# Fitting a nanobody to a cupin surface

A surface that mixes acids, lysines, oily side chains and exposed backbone poses an awkward chemical problem. A binder must cover the nonpolar parts without stranding polar groups, and a charge that attracts one neighbour may repel the next. The site here, on a quercetin dioxygenase-like cupin family protein from Sphingobacterium, was such a surface.

The target, possibly one domain of that protein: MKFSKIKSTLILLLMLLSFSCKAQKNIIQREDLQHIILDQHLHQVEMQKITLKKAQKAPAHFHPCPVIGFVVEGEITFEIAGQKPKLLQSGDSFYEPKNVKILMFNNNSQIREAKFIAIYLKEDNEKSIQILDFVK

The starting nanobody: QVQLQESGGGLVQSGGSLRLSCAASRNDDYFQLGGWYRQAPGNQRELVASIVDDDNIKYVDSVKGRFTISRDIAENTVYLQMNSLNPEDTAVYYCKGLDLEFFEITDYWGKGTQVTVSS

Here is the predicted structure of the unmutated complex.
């Protein structure tokens, strides 16, 4: 009776382990990066891989079209006017709304490049970038 | 290479008007046209007006209310309407464009057009 009870307990434990393994699914893992609602006509989409050299800083600018993207390698300090600066790392995404001032888009590393993908969502033949000041 | 061509300068009496034009030979996504500067003899070149878009226009105080900067994006041309001119507006007027490729800024200047305002 004790030996039979141990054998039955072991069989039940093996069935629970087998059921647990069999219940495990090959689930596609999803991580939301950006969810943006745009009510615009889309005429063209342009995608670029951009490299910032070590210590390279973008001038303060805006885009006449929405821009989305993500960091491929390195780190970027990103600041939209009126928001706190963010440190974007590899795999982090960003959204630059149409005509919103971008104060910082900088690679502050003294030793490493940064690379990112930018996707321009154009309604027409807009310029890709405009600088805020003509004065250096 | 980029060429900027100013026109519309000349001799005018005090209280008169002139319209300057600047056409650029380059009109792509990374070229930004929209600055007027002037240089009187013996002085440094100074900003007169700049336009980034309809909501981002700047003027030096001495020309506010008298000068109007505008642009025609399709013609790749920037204008400076100069009204109520006085002798202190006498200068060579230059237009400025910027090359923004790869987040590197390169300045491009026109050859200039003379504006002379007589008493």
């Amino acid at each position: 009776m004790k030996f039979s009870k141990i054998k039955s307990t072991l069989i039940l434990l093996l069935m629970l382990l087998s059921f647990s393994c069999k219940a495990q699914k090959n689930i596609i893992q999803r991580e939301d990066l950006q969810h943006i609602i745009l009510d615009q006509h889309l005429h063209q989409v342009e995608m670029q891989k951009i490299t910032l050299k070590k210590a390279q800083k973008a001038p303060a600018h805006f885009h006449p079209c929405p821009v989305i993207g993500f960091v491929v390698e390195g780190e970027i300090t990103f600041e939209i006017a009126g928001q706190k600066p963010k440190l974007l790392q590899s795999g982090d995404s960003f959204y630059e709304p149409k005509n919103v001032k971008i104060l910082m888009f900088n690679n502050n590393s003294q030793i490493r490049e940064a690379k990112f993908i930018a996707i321009y969502l154009k309604e027409d033949n807009e310029k890709s970038i405009q600088i805020l000041d003509f004065v250096k | 290479q980029v060429q900027l061509q100013e026109s519309g300068g000349g001799l005018v009496q005090s209280g008169g008007s002139l319209r300057l034009s600047c056409a650029a030979s380059r009109n792509d996504d990374y070229f930004q046209l929209g600055g007027w500067y002037r240089q009187a003899p013996g002085n440094q070149r100074e900003l007169v007006a700049s336009i980034v878009d309809d909501d981002n226009i700047k003027y030096v105080d001495s020309v506010k209310g008298r000068f109007t900067i505008s642009r025609d994006i399709a013609e790749n041309t920037v204008y400076l309407q100069m009204n109520s001119l006085n002798p202190e507006d006498t200068a060579v007027y230059y237009c400025k464009g910027l090359d923004l490729e790869f987040f590197e800024i390169t300045d491009y200047w026109g050859k200039g057009t003379q504006v002379t305002v007589s008493s």

All structures and outcomes were computed predictions, unconfirmed by experiment. At each step, a script made a replacement in the incumbent, the best design so far. Numbering runs sequentially along each chain and follows no antibody scheme.

## 1. D29A

D29A, in CDR1, ranked far higher than the starting design and became the incumbent. The aspartate had formed a salt bridge with target K122, but also sat near the negative charge of target E46. Alanine gave up both while still resting against target K127 and S128 and keeping the backbone hydrogen bond to S128. Relief from repulsion probably outweighed the lost salt bridge. Elsewhere, binder F103 traded target F116 and I129 for Q56.

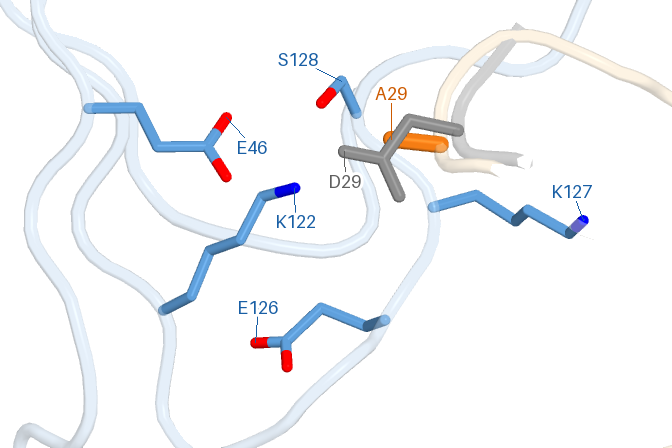
D29A, with the old side chain in gray, the new one in orange, and target E46, K122, E126, K127 and S128 in blue. The close-ups each come from a single predicted structure, whose polar contacts are dashed; the text counts only contacts that most of the models share.

## 2. E101R

E101R, in CDR3, was predicted to boost binding and was carried forward. Neither glutamate nor arginine held a lasting contact with the target, although binder Y30 gained a hydrogen bond to target E46. Reversing the charge may have suited the surroundings of that acid, but the evidence was indirect.

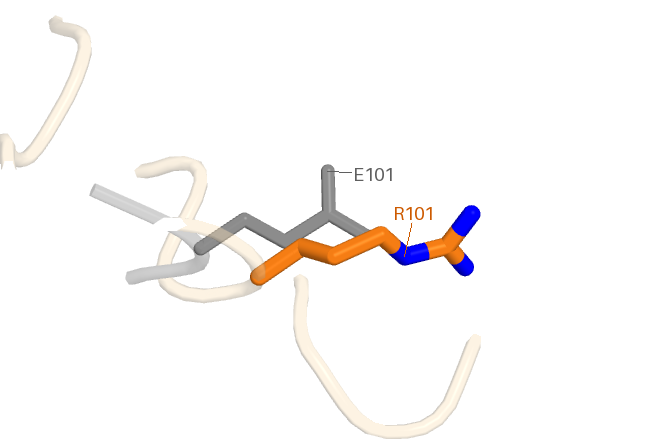
E101R, with no target residue near enough to be drawn.

## 3. Y30R

With Y30R, the modelled interaction got much weaker, and the incumbent stayed. This CDR1 tyrosine had hydrogen-bonded to target E46, Q48 and S128 while lying against E46, S128 and I129. Arginine found no stable partner, even with E46 available. A complementary charge on a flexible chain was apparently no substitute for a rigid ring with a polar tip.

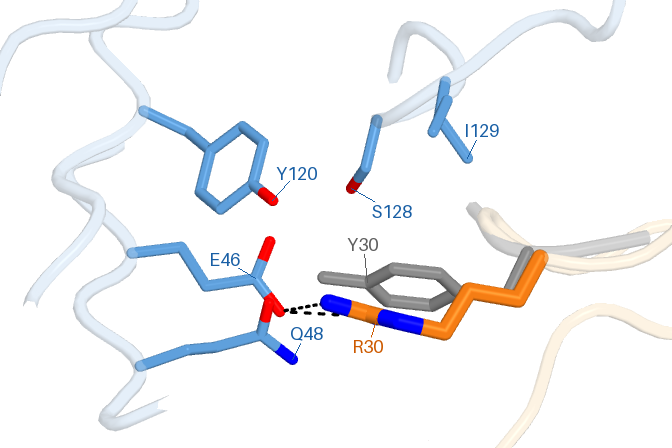
Y30R beside target E46, Q48, Y120, S128 and I129.

## 4. S50D

S50D, in CDR2, ranked lower and was dropped. Serine had touched target F134. Aspartate touched both F134 and V135, while binder D53 lost contact with target F62. A carboxylate is costly to strip of water, and these nonpolar neighbours probably offered little in return.

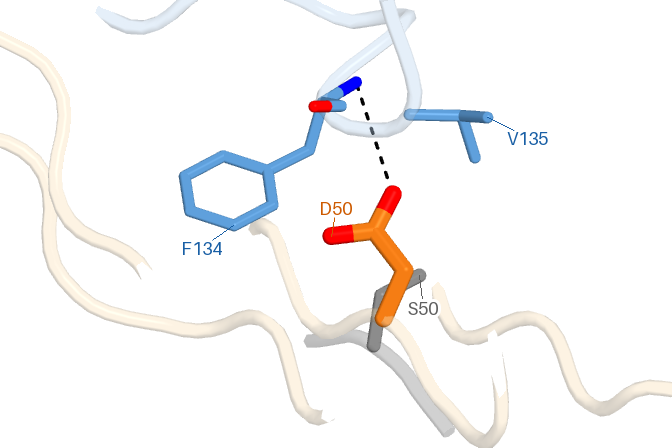
S50D beside target F134 and V135.

## 5. Y30S

Y30S ranked far worse, so tyrosine remained. Serine kept a hydroxyl group, but none of the hydrogen bonds to target E46, Q48 and S128, nor the packing against I129. It was probably too short to put that hydroxyl within reach.

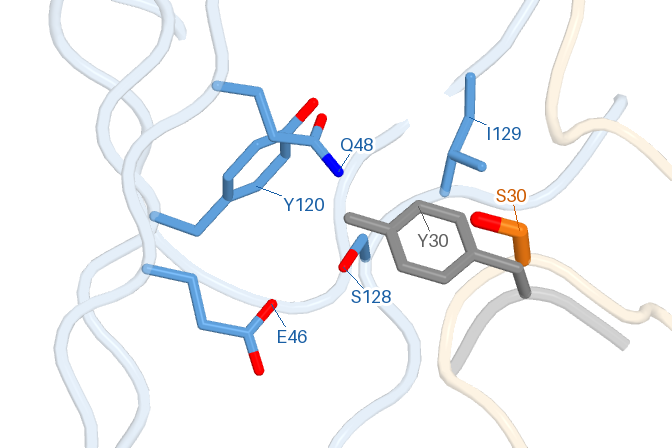
Y30S with target E46, Q48, Y120, S128 and I129.

## 6. G35M

G35M, in CDR1, left the ranking about level and was not kept. Glycine had only grazed target F134, whereas methionine settled against it. Binder V52 also reached F134, and binder R101 formed a salt bridge with target E46. However, binder Q32, L47 and D53 lost their respective contacts with target F134, V135 and F62. The gains and losses may have cancelled.

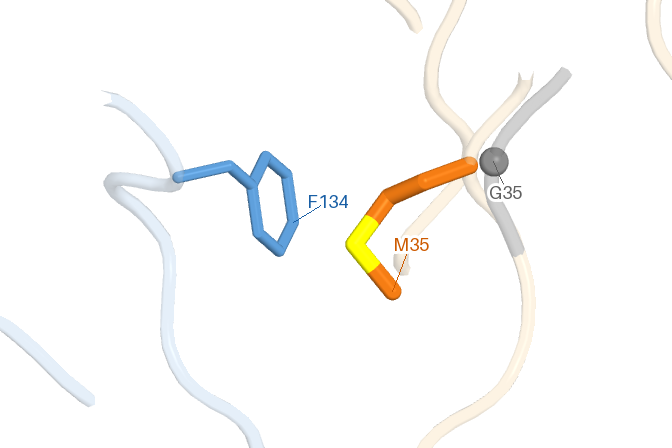
G35M next to target F134.

## 7. N27E

The modelled interaction was essentially unchanged by N27E, and the incumbent stood. The CDR1 asparagine had hydrogen-bonded to target K127, and glutamate made no lasting contact in its place, despite carrying the opposite charge to lysine. Binder N56 gained a hydrogen bond to the backbone of target L132, while binder D53 left target F62. The original hydrogen bond seemed dispensable.

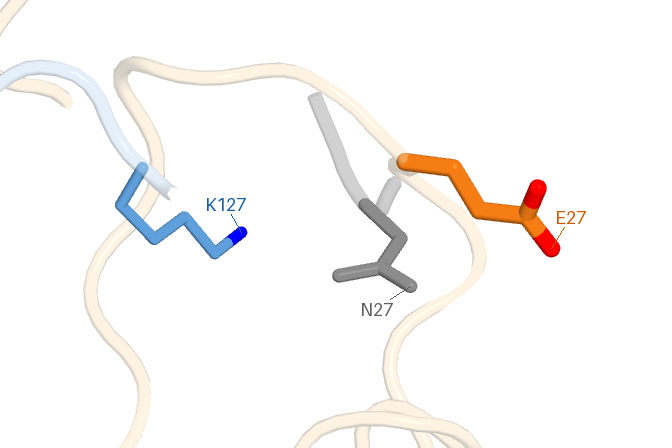
N27E next to target K127.

## 8. D28S

D28S, also in CDR1, ranked higher and gave a new incumbent. Both residues hydrogen-bonded to target K127 through their backbone. Binder framework residue I73 gained packing against K127, while binder A29 lost it and binder S50 parted from target F134. The direct contact did not explain the gain, though shedding a negative charge may have helped.

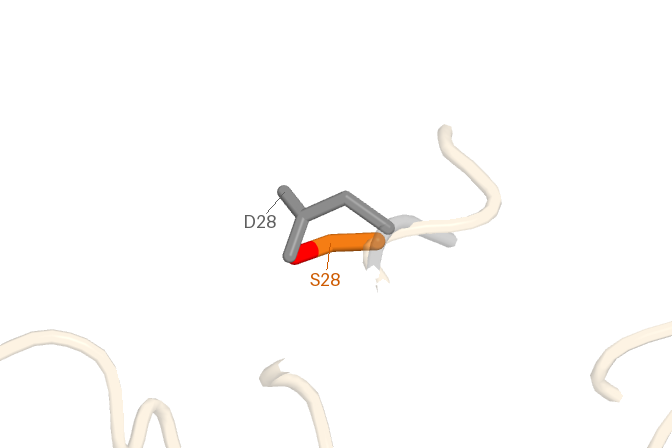
D28S, with no target residue close enough to appear.

## 9. N27S

N27S ranked about the same as the incumbent and was set aside. Serine lost the hydrogen bond to target K127, and nothing was gained elsewhere. Together with the glutamate result, this suggested that the bond was worth little, as is common where water can take over.

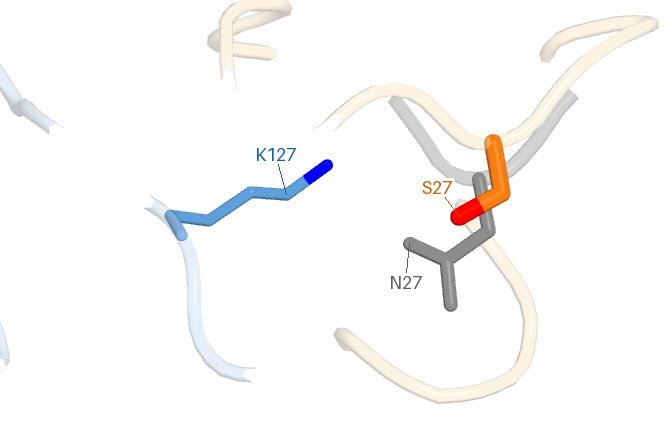
N27S beside target K127.

## 10. K96F

K96F, in CDR3, was predicted to diminish binding sharply and was rejected. Lysine and phenylalanine both lay against target F134. Binder I73 lost target K127, yet binder V52 reached F134, binder F103 reached target A58, and binder D107 formed a salt bridge with target K136. These contacts did not account for so large a fall. The lost charge or the bulk of a rigid ring may have mattered.

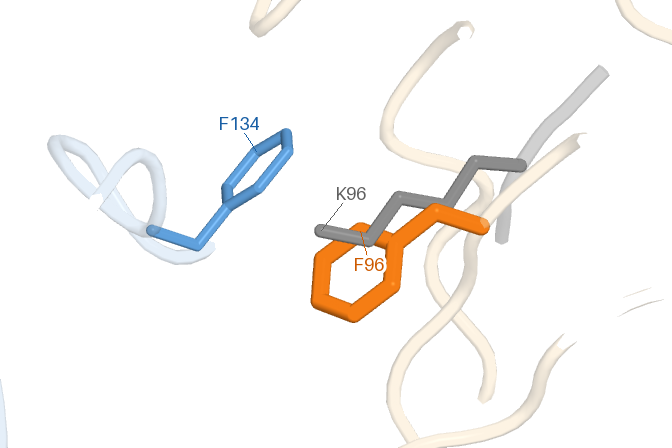
K96F beside target F134.

## 11. F103M

F103M made no appreciable difference to the ranking, so phenylalanine stayed. This CDR3 ring had rested on target L52 and Q56. Methionine kept those contacts and added target A58, while binder L100 picked up target Q130. A flexible hydrophobic side chain seemed to serve as well as an aromatic one.

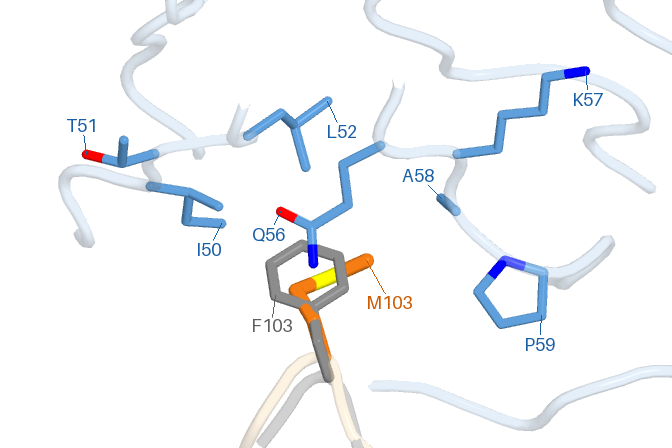
F103M among target I50, T51, L52, Q56, K57, A58 and P59.

## 12. Q32N

The modelled interaction got weaker with Q32N, which was discarded. The CDR1 glutamine had packed against target Q130 and F134 and hydrogen-bonded to the backbone of I131. Asparagine kept all this and added hydrogen bonds to target Q130 and the backbone of I129. Other contacts formed too, but binder K96 lost target F134 and binder I73 lost target K127. The shorter amide may have drawn the interface into a poorer fit, although the contacts gave no clear answer.

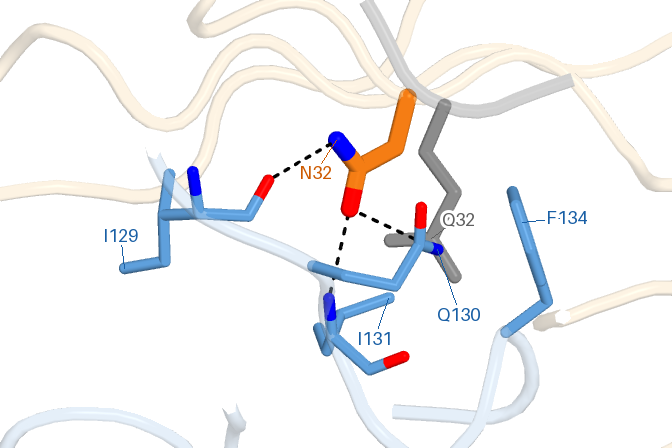
Q32N with target I129, Q130, I131 and F134.

## 13. L33I

L33I, in CDR1, ranked worse and was not adopted. Both isomers only brushed target F134. Binder Y30 gained a hydrogen bond to target S128, and binder I73 lost target K127. With little direct contact to explain the result, one possibility was that isoleucine's branching near the backbone disturbed the nanobody's own packing.

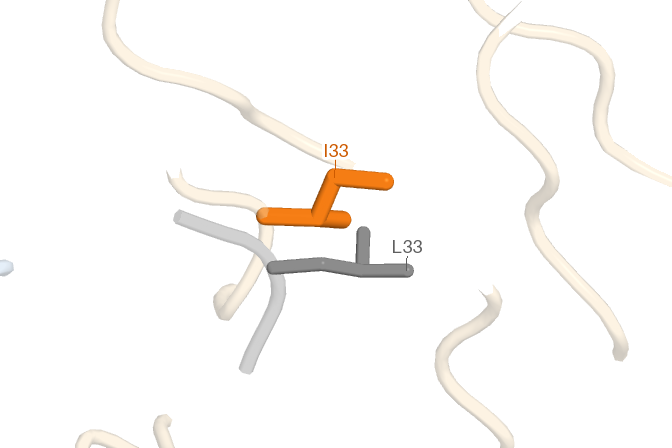
L33I, with no target residue within drawing distance.

## 14. G35D

G35D ranked far lower, leaving glycine in place. Like glycine, aspartate hardly reached target F134, but binder Q32, K96 and L98 all lost their hold on that ring. Binder S50 and V52 met it instead, and binder R71 hydrogen-bonded to target Q130. Since the larger methionine had been tolerated, charge beside a hydrophobic contact was a likelier cause than size.

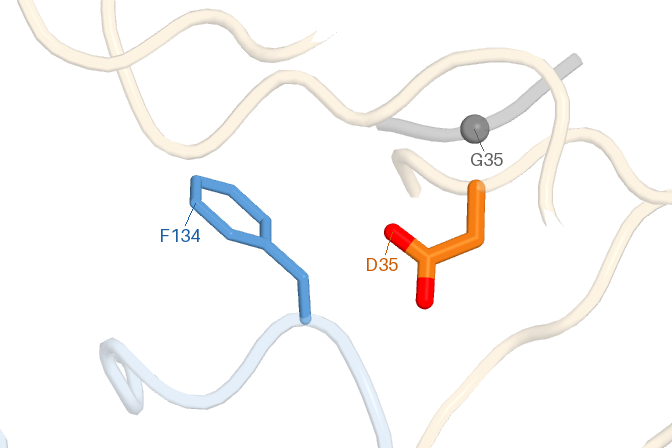
G35D next to target F134.

## 15. G34Y

G34Y, in CDR1, ranked much worse, and the incumbent held. Glycine had made only glancing contact with target F134. With tyrosine, the complex could not be modelled reliably, so there were no new contacts to interpret. The position may lack room for a ring, or may need glycine's backbone freedom.

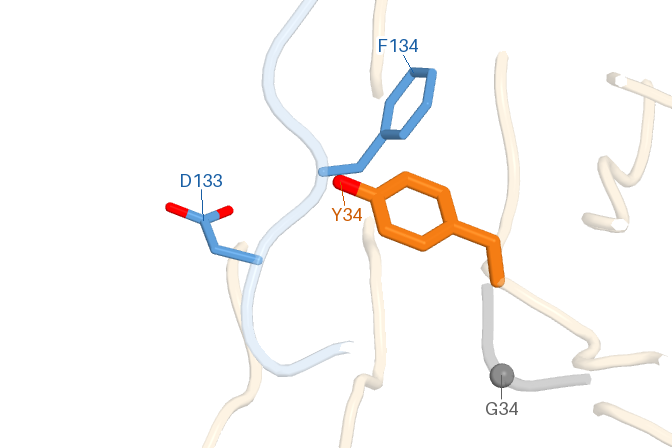
G34Y with target D133 and F134.

## 16. Y30N

Y30N was predicted to diminish binding greatly and was dropped. Tyrosine's hydrogen bonds to target E46 and Q48 disappeared, and asparagine merely skimmed target Q48, S128 and I129. A new hydrogen bond from binder R71 to target Q130 did not compensate. Like serine, asparagine appeared to offer polarity without enough reach or packing surface.

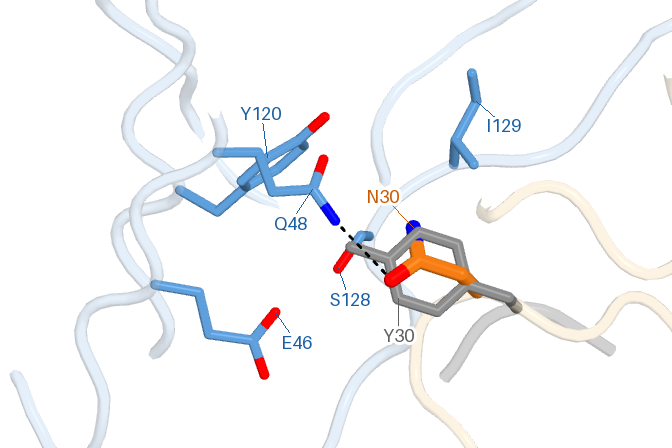
Y30N beside target E46, Q48, Y120, S128 and I129.

## 17. L98G

L98G weakened the modelled interaction, so leucine was retained. This CDR3 side chain had nestled against target I131 and F134, whereas glycine scarcely met F134. Binder K96 also lost that ring, although binder S50 and I105 gained contacts with target V135 and I131, respectively. The loss of hydrophobic cover probably drove the decline.

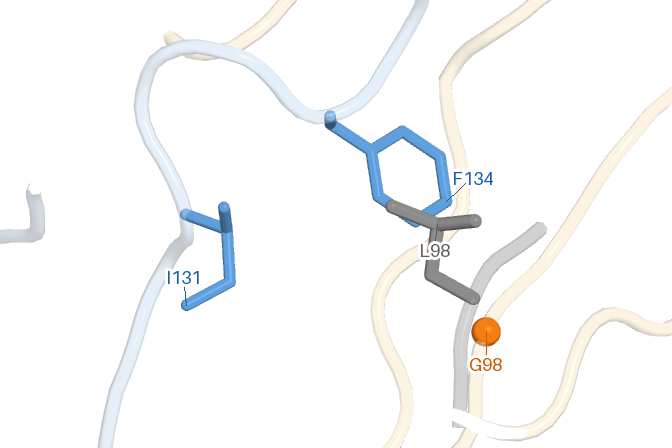
L98G with target I131 and F134.

## 18. Y30H

Y30H ranked lower than the incumbent and was not kept. Histidine preserved the hydrogen bonds to target E46 and Q48 and the packing against E46 and S128, but lost I129. Elsewhere, binder I105 gained target I131. The drop was milder than with arginine, serine or asparagine, suggesting that a smaller polar ring could do part of tyrosine's job.

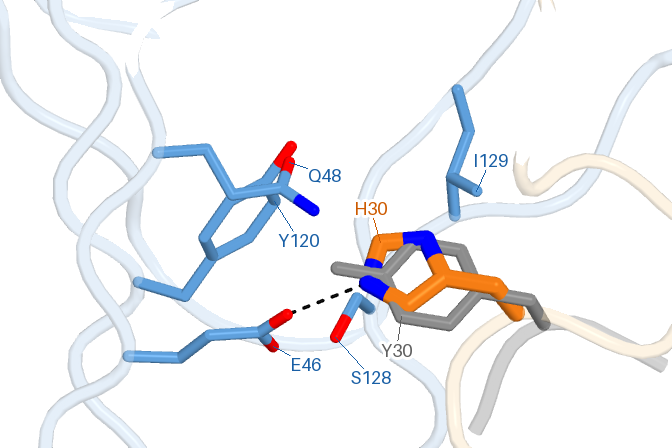
Y30H among target E46, Q48, Y120, S128 and I129.

## The resulting design

The best design was D28S+D29A+E101R. It ranked far higher than the start, and its interface was predicted with confidence.

Its sequence: QVQLQESGGGLVQSGGSLRLSCAASRNSAYFQLGGWYRQAPGNQRELVASIVDDDNIKYVDSVKGRFTISRDIAENTVYLQMNSLNPEDTAVYYCKGLDLRFFEITDYWGKGTQVTVSS

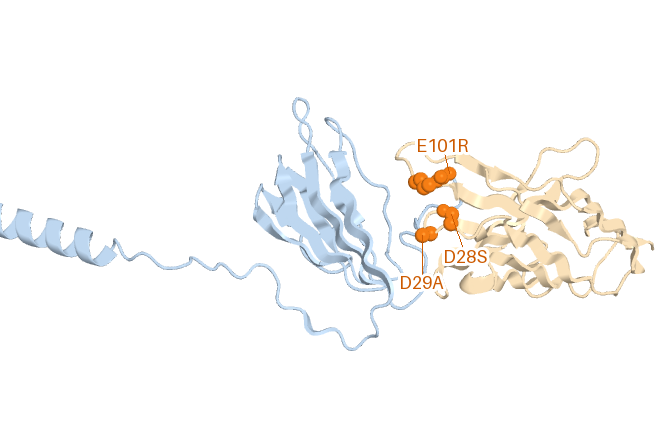
The whole final complex, with the target in pale blue, the binder in pale orange, and the side chains of D28S+D29A+E101R as orange spheres.

## What this target wants from a binder

The predictions favored a CDR1 that followed the target's K127 to I131 stretch, with backbone hydrogen bonds from binder positions 28, 29 and 31. Tyrosine was preferred at binder position 30, where it both bonded to target E46 and Q48 and reached I129. Glutamine did better than asparagine at 32.

Around target I131 and F134, the predictions favored leucine at binder position 98, lysine over phenylalanine at 96, leucine over isoleucine at 33, and glycine over tyrosine at 34. Other binder positions were more forgiving: 35 and 103 accepted methionine, and 27 accepted serine or glutamate.

Every improvement removed an acid from the binder, leaving small neutral residues at 28 and 29 and arginine at 101. The modelled interaction was best served by avoiding a carboxylate near target E46 or F134, a bulky ring at binder position 34 or 96, and shorter side chains at binder positions 30, 32 and 98.